# Side-chain changes in a nanobody directed at the toxin RelG

A phenylalanine sits on a strand of the bacterial toxin RelG, beside helices that carry both hydrophobic and charged side chains. Here a nanobody is modelled against that surface, and each round applies mutations to the running best. All structures are predicted, and every effect on binding is a judgment computed from the modelled interface, with nothing measured.

Target sequence: MAKYEIYFKESVEKDFRAIPKKDIRKIIHCIEALSKDPRPPGHEKLTGQERYRVRQGRYRIIYSVQEKELTIWIVKVGHRRDVYR

Starting nanobody: EVQLLESGGGLVQPGGSLRLSCAASGFTFSDSAMSWVRQAPGKGPEWVSGISAGSKIFYYADSVQGRFTISRDNSKNTLYLQMNSLRAEDTAVYYCARLSDPIGMLALDEPYILSRGQGTLVTVSS

Predicted complex (target, then binder):
């Protein structure tokens, strides 16, 4: 049974500063679930990239998966309108 | 009463290693995200590393990624920071912090800081 460790890029700190505390909790719950299943129902592989997306409410979570290291990197979190800039 | 007691600091040569410990009491340790924050002389605080209550989510400042490892032992109410390949710029007082946020990521934001210890001094000098 593979379990992934989850790491946040430093830039994600700024992403969370813009998000209400109650929504942060929901986002973190969603992120924690990736430890057991990095490609859960509703995930989307982003075209032309090694990145994936999952949704929590109006927020999107962008991450990459390093299969050999059993590691997930959270690279961006934000409102669906803003996350793809 | 909540207490956080840091230990393990000291004088070490560049390239050396230290392991910091933080003994926690007065709260349910396993329910809290924890972090390490450091403050070098004459500088503001810098968030070094964080670990979620469930020990599944980790954060490292870019300056320490690959050299420092945060861990926790919930059975002993203890937080750790393994510091390898130490550099002069790692010289600082290191603080253990208990945070209200679920990942320990916002340690420098005062509304999220629930508790902070007295600190342990790490000096990296030849």

Numbering runs sequentially along each chain and follows no antibody scheme. At the start, the nanobody's CDR2 forms backbone hydrogen bonds with target Ile6 and Phe8, while CDR3 lies across the helices near target Phe16 and Ile28. All mutations are in the nanobody.

## Round 1: Phe58His and Leu106Gln

With Phe58His and Leu106Gln, predicted binding is reduced. Phe58 in CDR2 rests against target Glu5 and Tyr7, whereas Leu106 in CDR3 only grazes target Glu13. Both replacements are more polar, but the variant cannot be placed reliably, and this round does not separate their effects.

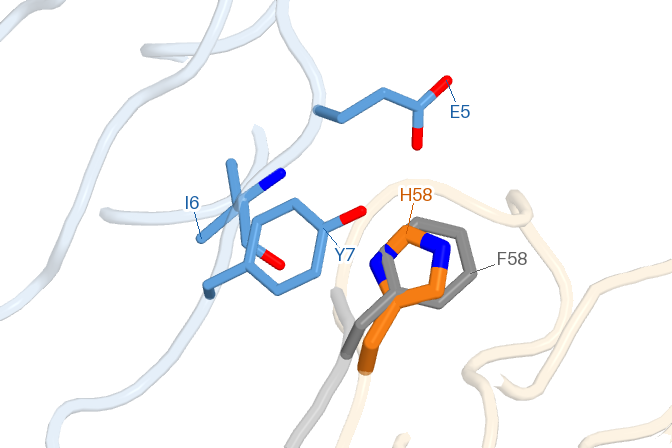
Phe58His beside target Glu5, Ile6 and Tyr7, with the old side chain in gray, the new one in orange and target residues in blue. The close-ups each come from a single predicted structure, whose polar contacts are dashed; some don't hold up in repeat predictions, and the text doesn't count them.

## Round 2: Tyr59Gly and Pro102Trp

The combination of Tyr59Gly and Pro102Trp is expected to hurt. Tyr59 in CDR2 lies against target Glu10, and Pro102 in CDR3 against target Ile28. Introducing glycine and removing proline may loosen both loops, and tryptophan may crowd the helix, though the new arrangement is too uncertain to tell.

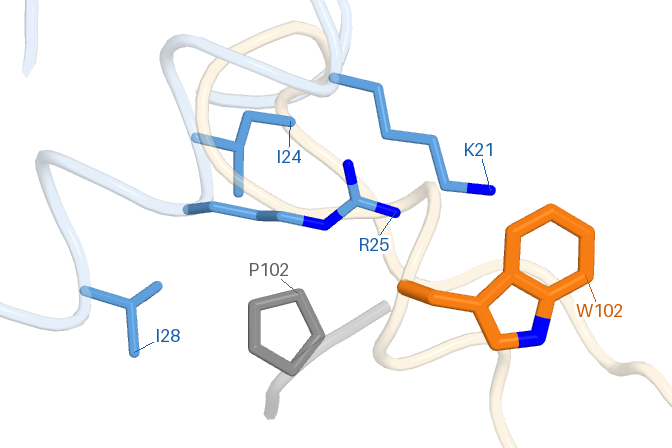
Pro102Trp, overlaid on the earlier pose, near target Lys21, Ile24, Arg25 and Ile28.

## Round 3: Phe58His

On its own, Phe58His weakens the modelled interaction, so the loss seen in round 1 does not require Leu106Gln. No dependable pose emerges. Histidine could in principle keep the backbone bonds to target Ile6 and Phe8, but its smaller, polar ring probably covers target Tyr7 and the aliphatic part of Glu5 less well.

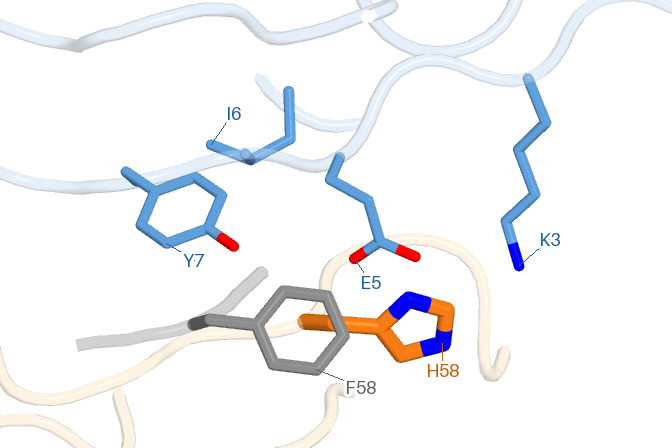
Phe58His with target Lys3, Glu5, Ile6 and Tyr7.

## Round 4: Ile103Asp and Met105Lys

The calculation disfavors Ile103Asp with Met105Lys. Both original CDR3 residues touch target Phe8 and Phe16; Ile103 also reaches target Ile28, and Met105 target Val12 and Glu13. The variant's contacts are unresolved, but burying charges on this largely nonpolar patch would be expected to carry a desolvation cost.

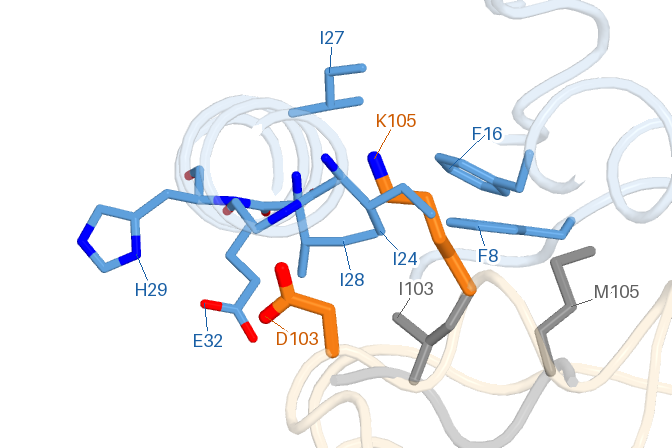
Ile103Asp and Met105Lys, overlaid on the earlier pose, near target Phe8, Phe16 and Ile28.

## Round 5: Tyr59Gln and Ile103Asn

A nanobody carrying Tyr59Gln and Ile103Asn is expected to be a weaker binder. Amides replace the ring next to target Glu10 and the branched hydrocarbon next to target Phe8, Phe16 and Ile28. Even uncharged polarity may suit that patch poorly, although the pose is uncertain and either mutation could be responsible.

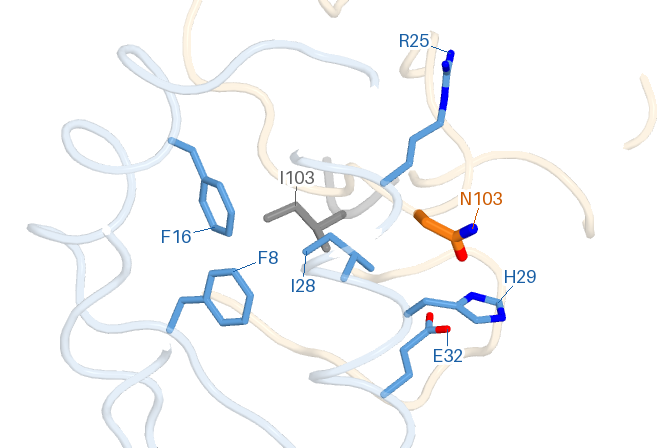
Ile103Asn, overlaid on the earlier pose, among target Phe8, Phe16 and Ile28.

## Round 6: Ile57Tyr and Tyr59Arg

Ile57Tyr and Tyr59Arg together reduce predicted binding. Ile57 in CDR2 fits among target Ile6, Phe8 and Glu32, where tyrosine may be too bulky. Arginine might seem a natural partner for target Glu10, but no trustworthy pose is available to support such a pairing.

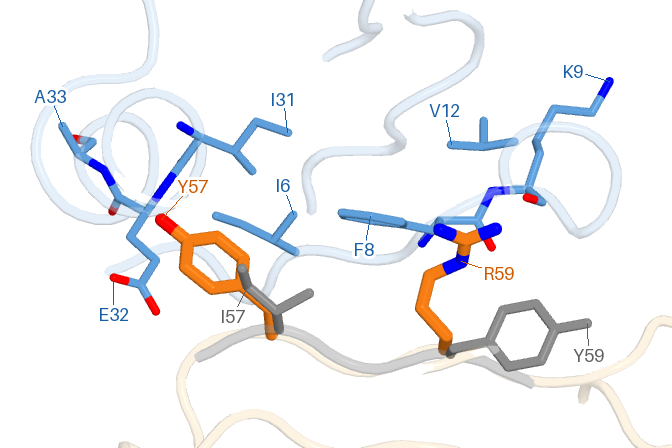
Ile57Tyr and Tyr59Arg, overlaid on the earlier pose, near target Ile6, Phe8, Lys9 and Glu32.

## Round 7: Leu106His

Leu106His leaves predicted binding essentially unchanged and is not kept. In the starting design, Leu106 merely brushes target Glu13, so there is probably little to lose. The variant has no reliable placement, and what histidine touches remains unknown.

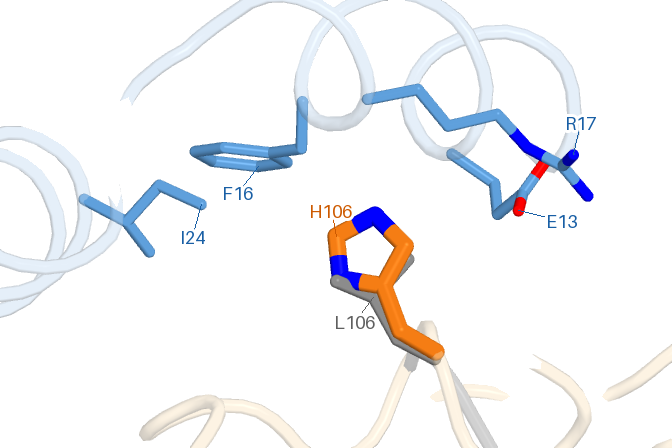
Leu106His near target Glu13, Phe16, Arg17 and Ile24.

## Round 8: Ile57Val and Tyr59His

The modelled interaction gets weaker with Ile57Val and Tyr59His, and the starting design remains the running best. Valine offers less hydrocarbon to target Ile6, Phe8 and Glu32, and histidine a smaller ring to target Glu10. Looser packing at either position is plausible, but the new geometry is not established.

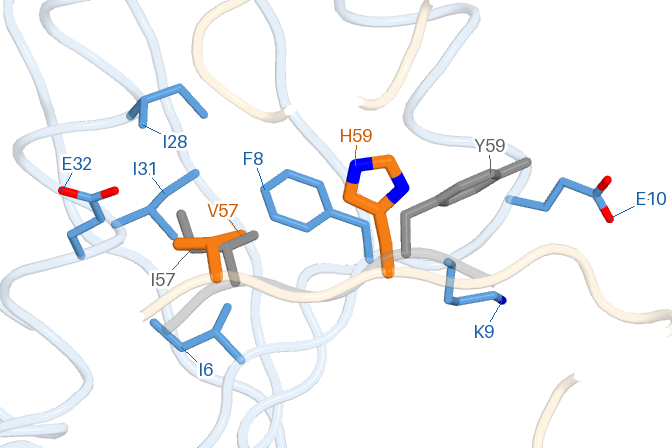
Ile57Val and Tyr59His beside target Ile6, Phe8, Glu10 and Glu32.

## Round 9: Ile57Leu

Ile57Leu improves predicted binding and is carried forward. Leucine meets the same target residues, Ile6, Phe8 and Glu32, but the pose shifts. Nanobody Asp101 gains a salt bridge with target Arg25, and nanobody Lys56 is no longer close to the like charge of target Lys3. In CDR3, Ile103 loses contact with target Phe8, and Met105 with target Val12. Because the side chains are isomers, the gain probably comes from shape, with different branching letting the nanobody settle more favorably.

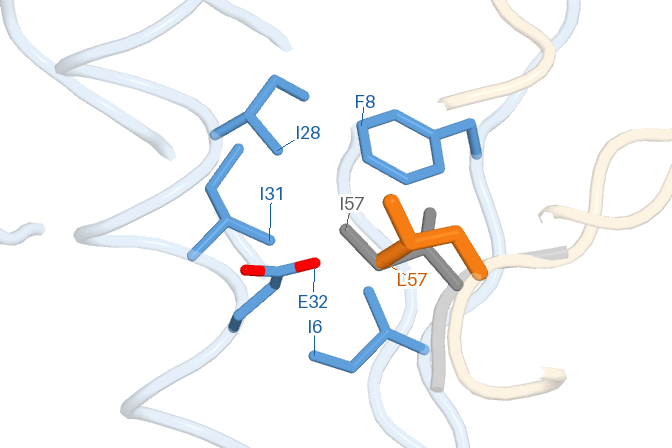
Ile57Leu among target Ile6, Phe8, Ile28, Ile31 and Glu32.

## Round 10: Phe58Glu and Ala107Arg

Phe58Glu with Ala107Arg is strongly disfavored by the calculation. Glutamate removes the ring lying on target Tyr7 and would bring negative charge toward target Glu5. Ala107 in CDR3 hydrogen-bonds through its backbone to target Glu13, and arginine there might crowd the helix or repel target Arg17. Without a credible pose, both explanations remain conjecture.

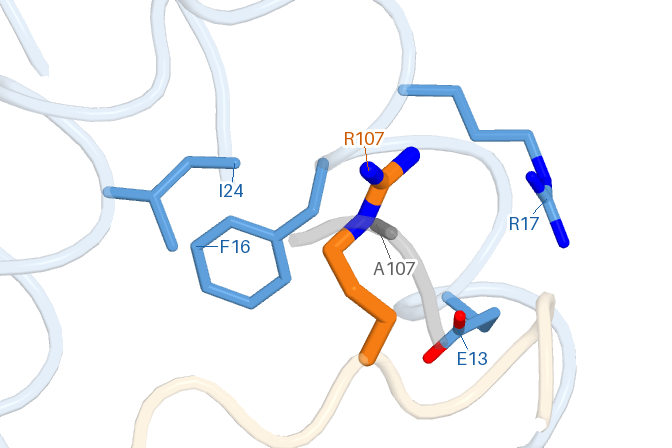
Ala107Arg, overlaid on the earlier pose, near target Glu13, Phe16 and Arg17.

## Round 11: Lys56Ile and Leu108Asp

Lys56Ile and Leu108Asp are together expected to help, and both enter the running best. In CDR2, Ile56 keeps the backbone bond to target Ile6 and leans on target Lys3, which an uncharged side chain can approach without repulsion. In CDR3, position 108 leaves target Ile24 and Arg25 to form a salt bridge with target Arg17, and Pro102 regains contact with target Ile28. Both mutations make electrostatic sense, but their contributions cannot be separated.

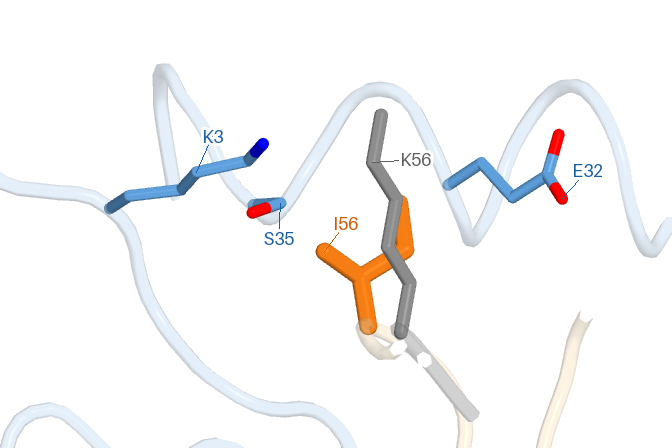
Lys56Ile near target Lys3, Glu32 and Ser35.

## Round 12: Ala107Gly

Predicted binding stays about the same with Ala107Gly, which is set aside. Ala107 has no persistent target contact in this running best, and glycine only skims target Arg17. Nanobody Asp108 loses its salt bridge to that arginine, which suggests that the bridge contributes little or that its loss is offset.

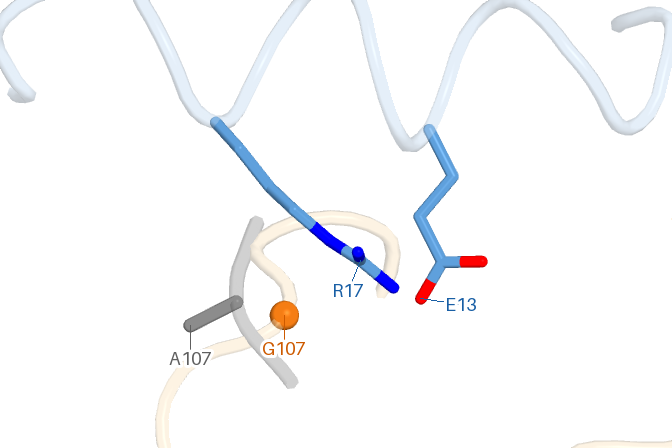
Ala107Gly beside target Glu13 and Arg17.

## Round 13: Met105Tyr

Met105Tyr makes the modelled interaction much weaker. In the running best, the methionine nestles among target Phe8, Val12, Glu13 and Phe16. The tyrosine variant cannot be positioned with confidence; a rigid, hydroxyl-bearing ring probably fails to follow a contour that flexible methionine can, despite the aromatic neighbors.

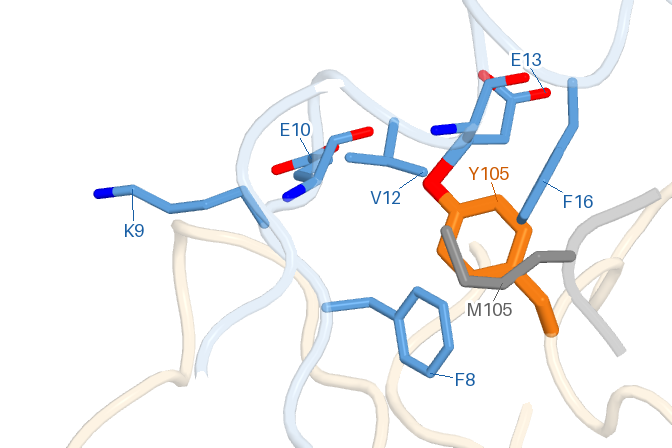
Met105Tyr among target Phe8, Val12, Glu13 and Phe16.

## Round 14: Leu57Ser and Phe58Glu

Predicted binding falls sharply with Leu57Ser and Phe58Glu. The pair strips CDR2 of the hydrophobic side chains that meet the target strand from Glu5 to Phe8, and no clear pose remains. Backbone pairing may need that packing to hold. Phe58Glu also features in the large loss of round 10, though it is isolated in neither case.

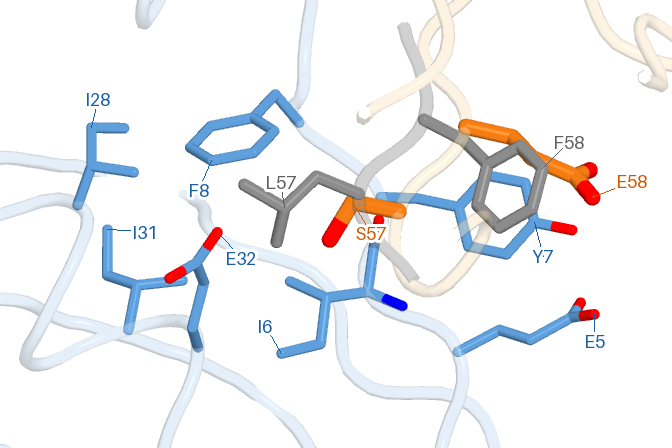
Leu57Ser and Phe58Glu, overlaid on the earlier pose, along target Glu5, Ile6, Tyr7 and Phe8.

## Round 15: Pro102Thr and Asp108Leu

The calculation favors Pro102Thr with Asp108Leu, and this variant becomes the running best. Thr102 touches target Ile28 more lightly than proline does. The restored Leu108 gives up the salt bridge to target Arg17 and rests on target Glu13, while nanobody Ile103 gains contact with target Ile24. These contacts do not clearly explain the gain, although removing proline may let CDR3 reseat itself.

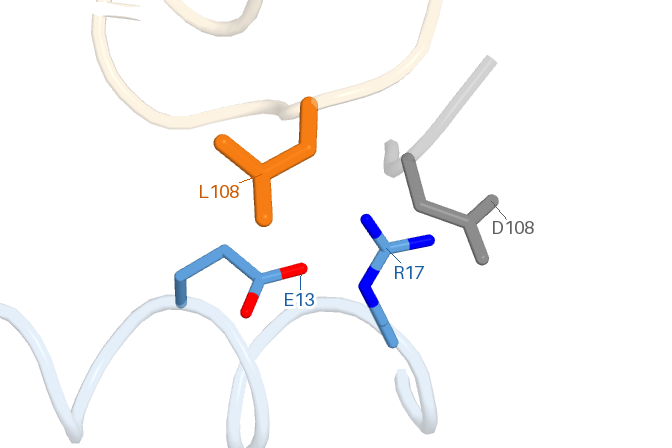
Asp108Leu beside target Glu13 and Arg17.

## Round 16: Leu106Tyr

The Leu106Tyr variant is expected to be a far weaker binder. Leu106, peripheral when histidine is tolerated in round 7, now sits against target Phe8 and Phe16. Tyrosine touches the same residues, so the contacts alone do not account for the loss. Its bulk or hydroxyl may fit poorly in this more hydrophobic setting.

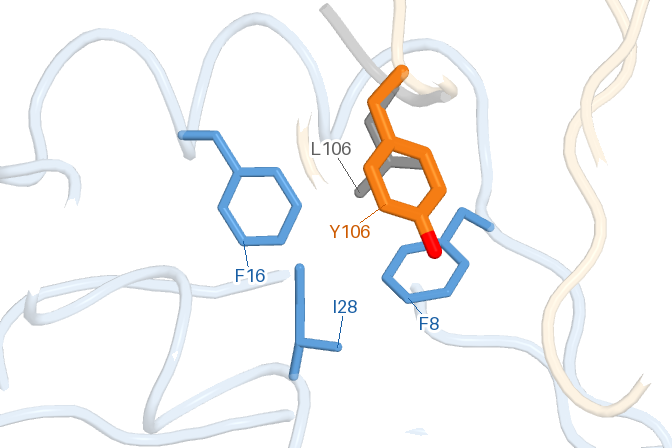
Leu106Tyr with target Phe8, Phe16 and Ile28.

## Round 17: Leu57Phe and Asp109Ser

Leu57Phe and Asp109Ser greatly reduce predicted binding. Phenylalanine keeps the contacts with target Ile6, Phe8 and Glu32 and extends to target Ile28 and Ile31, which may reflect crowding more than a better fit. In CDR3, Ser109 loses the aspartate's charge and its faint contact with target Arg17. Neither mutation can be blamed alone.

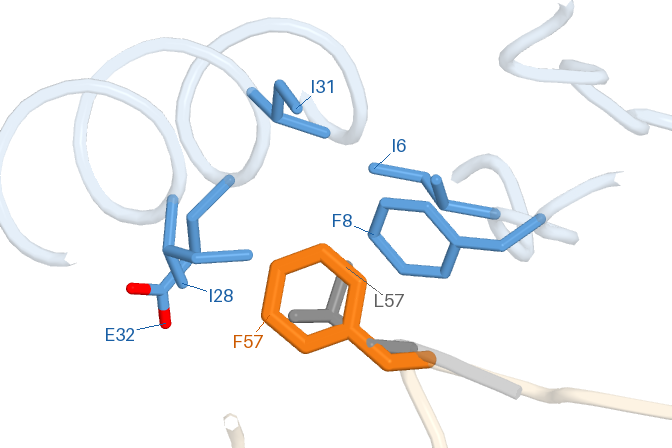
Leu57Phe among target Ile6, Phe8, Ile28, Ile31 and Glu32.

## Round 18: Ile56Thr

Ile56Thr has no appreciable effect on predicted binding, and the running best stands. Threonine loses the side-chain packing against target Ile6 but preserves the backbone hydrogen bond to it, suggesting that this packing is dispensable.

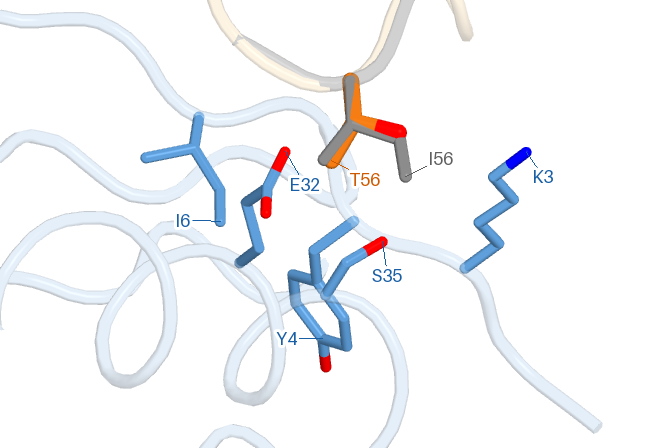
Ile56Thr near target Lys3, Tyr4 and Ile6.

## The best design

The overall best is the round 15 variant, which differs from the start by Lys56Ile, Ile57Leu and Pro102Thr. Its predicted binding is greatly improved over the start, and its interface is modelled with confidence.

Final sequence: EVQLLESGGGLVQPGGSLRLSCAASGFTFSDSAMSWVRQAPGKGPEWVSGISAGSILFYYADSVQGRFTISRDNSKNTLYLQMNSLRAEDTAVYYCARLSDTIGMLALDEPYILSRGQGTLVTVSS

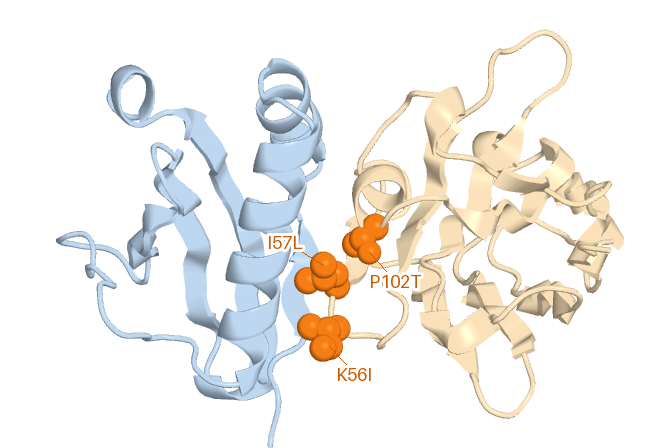
The whole final complex, with RelG in pale blue, the nanobody in pale orange and side chains that differ from the start as orange spheres.

## What RelG asks of a binder

The predictions favor a CDR2 that pairs its backbone with target Ile6 and Phe8 and supports that pairing with well-fitted hydrophobic side chains. Leucine does best at nanobody position 57, and phenylalanine at 58 against target Glu5 and Tyr7. Position 56, near target Lys3, accepts uncharged isoleucine or threonine. Every variant replacing nanobody Tyr59 fares worse, though always alongside another mutation. Framework residues Tyr60, Asp62 and Gln65 extend the interface to target Tyr7, Glu10 and Trp73, respectively, but are untested.

In CDR3, the calculation favors aliphatic cover for target Phe8 and Phe16, supplied initially by Ile103 and Met105 and finally by Leu106. Around that patch in the best design, nanobody Ile103 meets target Ile24 and Arg25, Leu108 meets target Glu13, Tyr112 meets target Lys21, and Asp101 forms a salt bridge with target Arg25. A bridge from position 108 to target Arg17 appears optional.

The predictions disfavor variants that put polar or charged residues at nanobody positions 57, 58 or 103, and those that put large aromatic rings at 57, or at 105 or 106 when these face the target's phenylalanines. On this surface, a close hydrophobic fit appears to count for more than added bulk.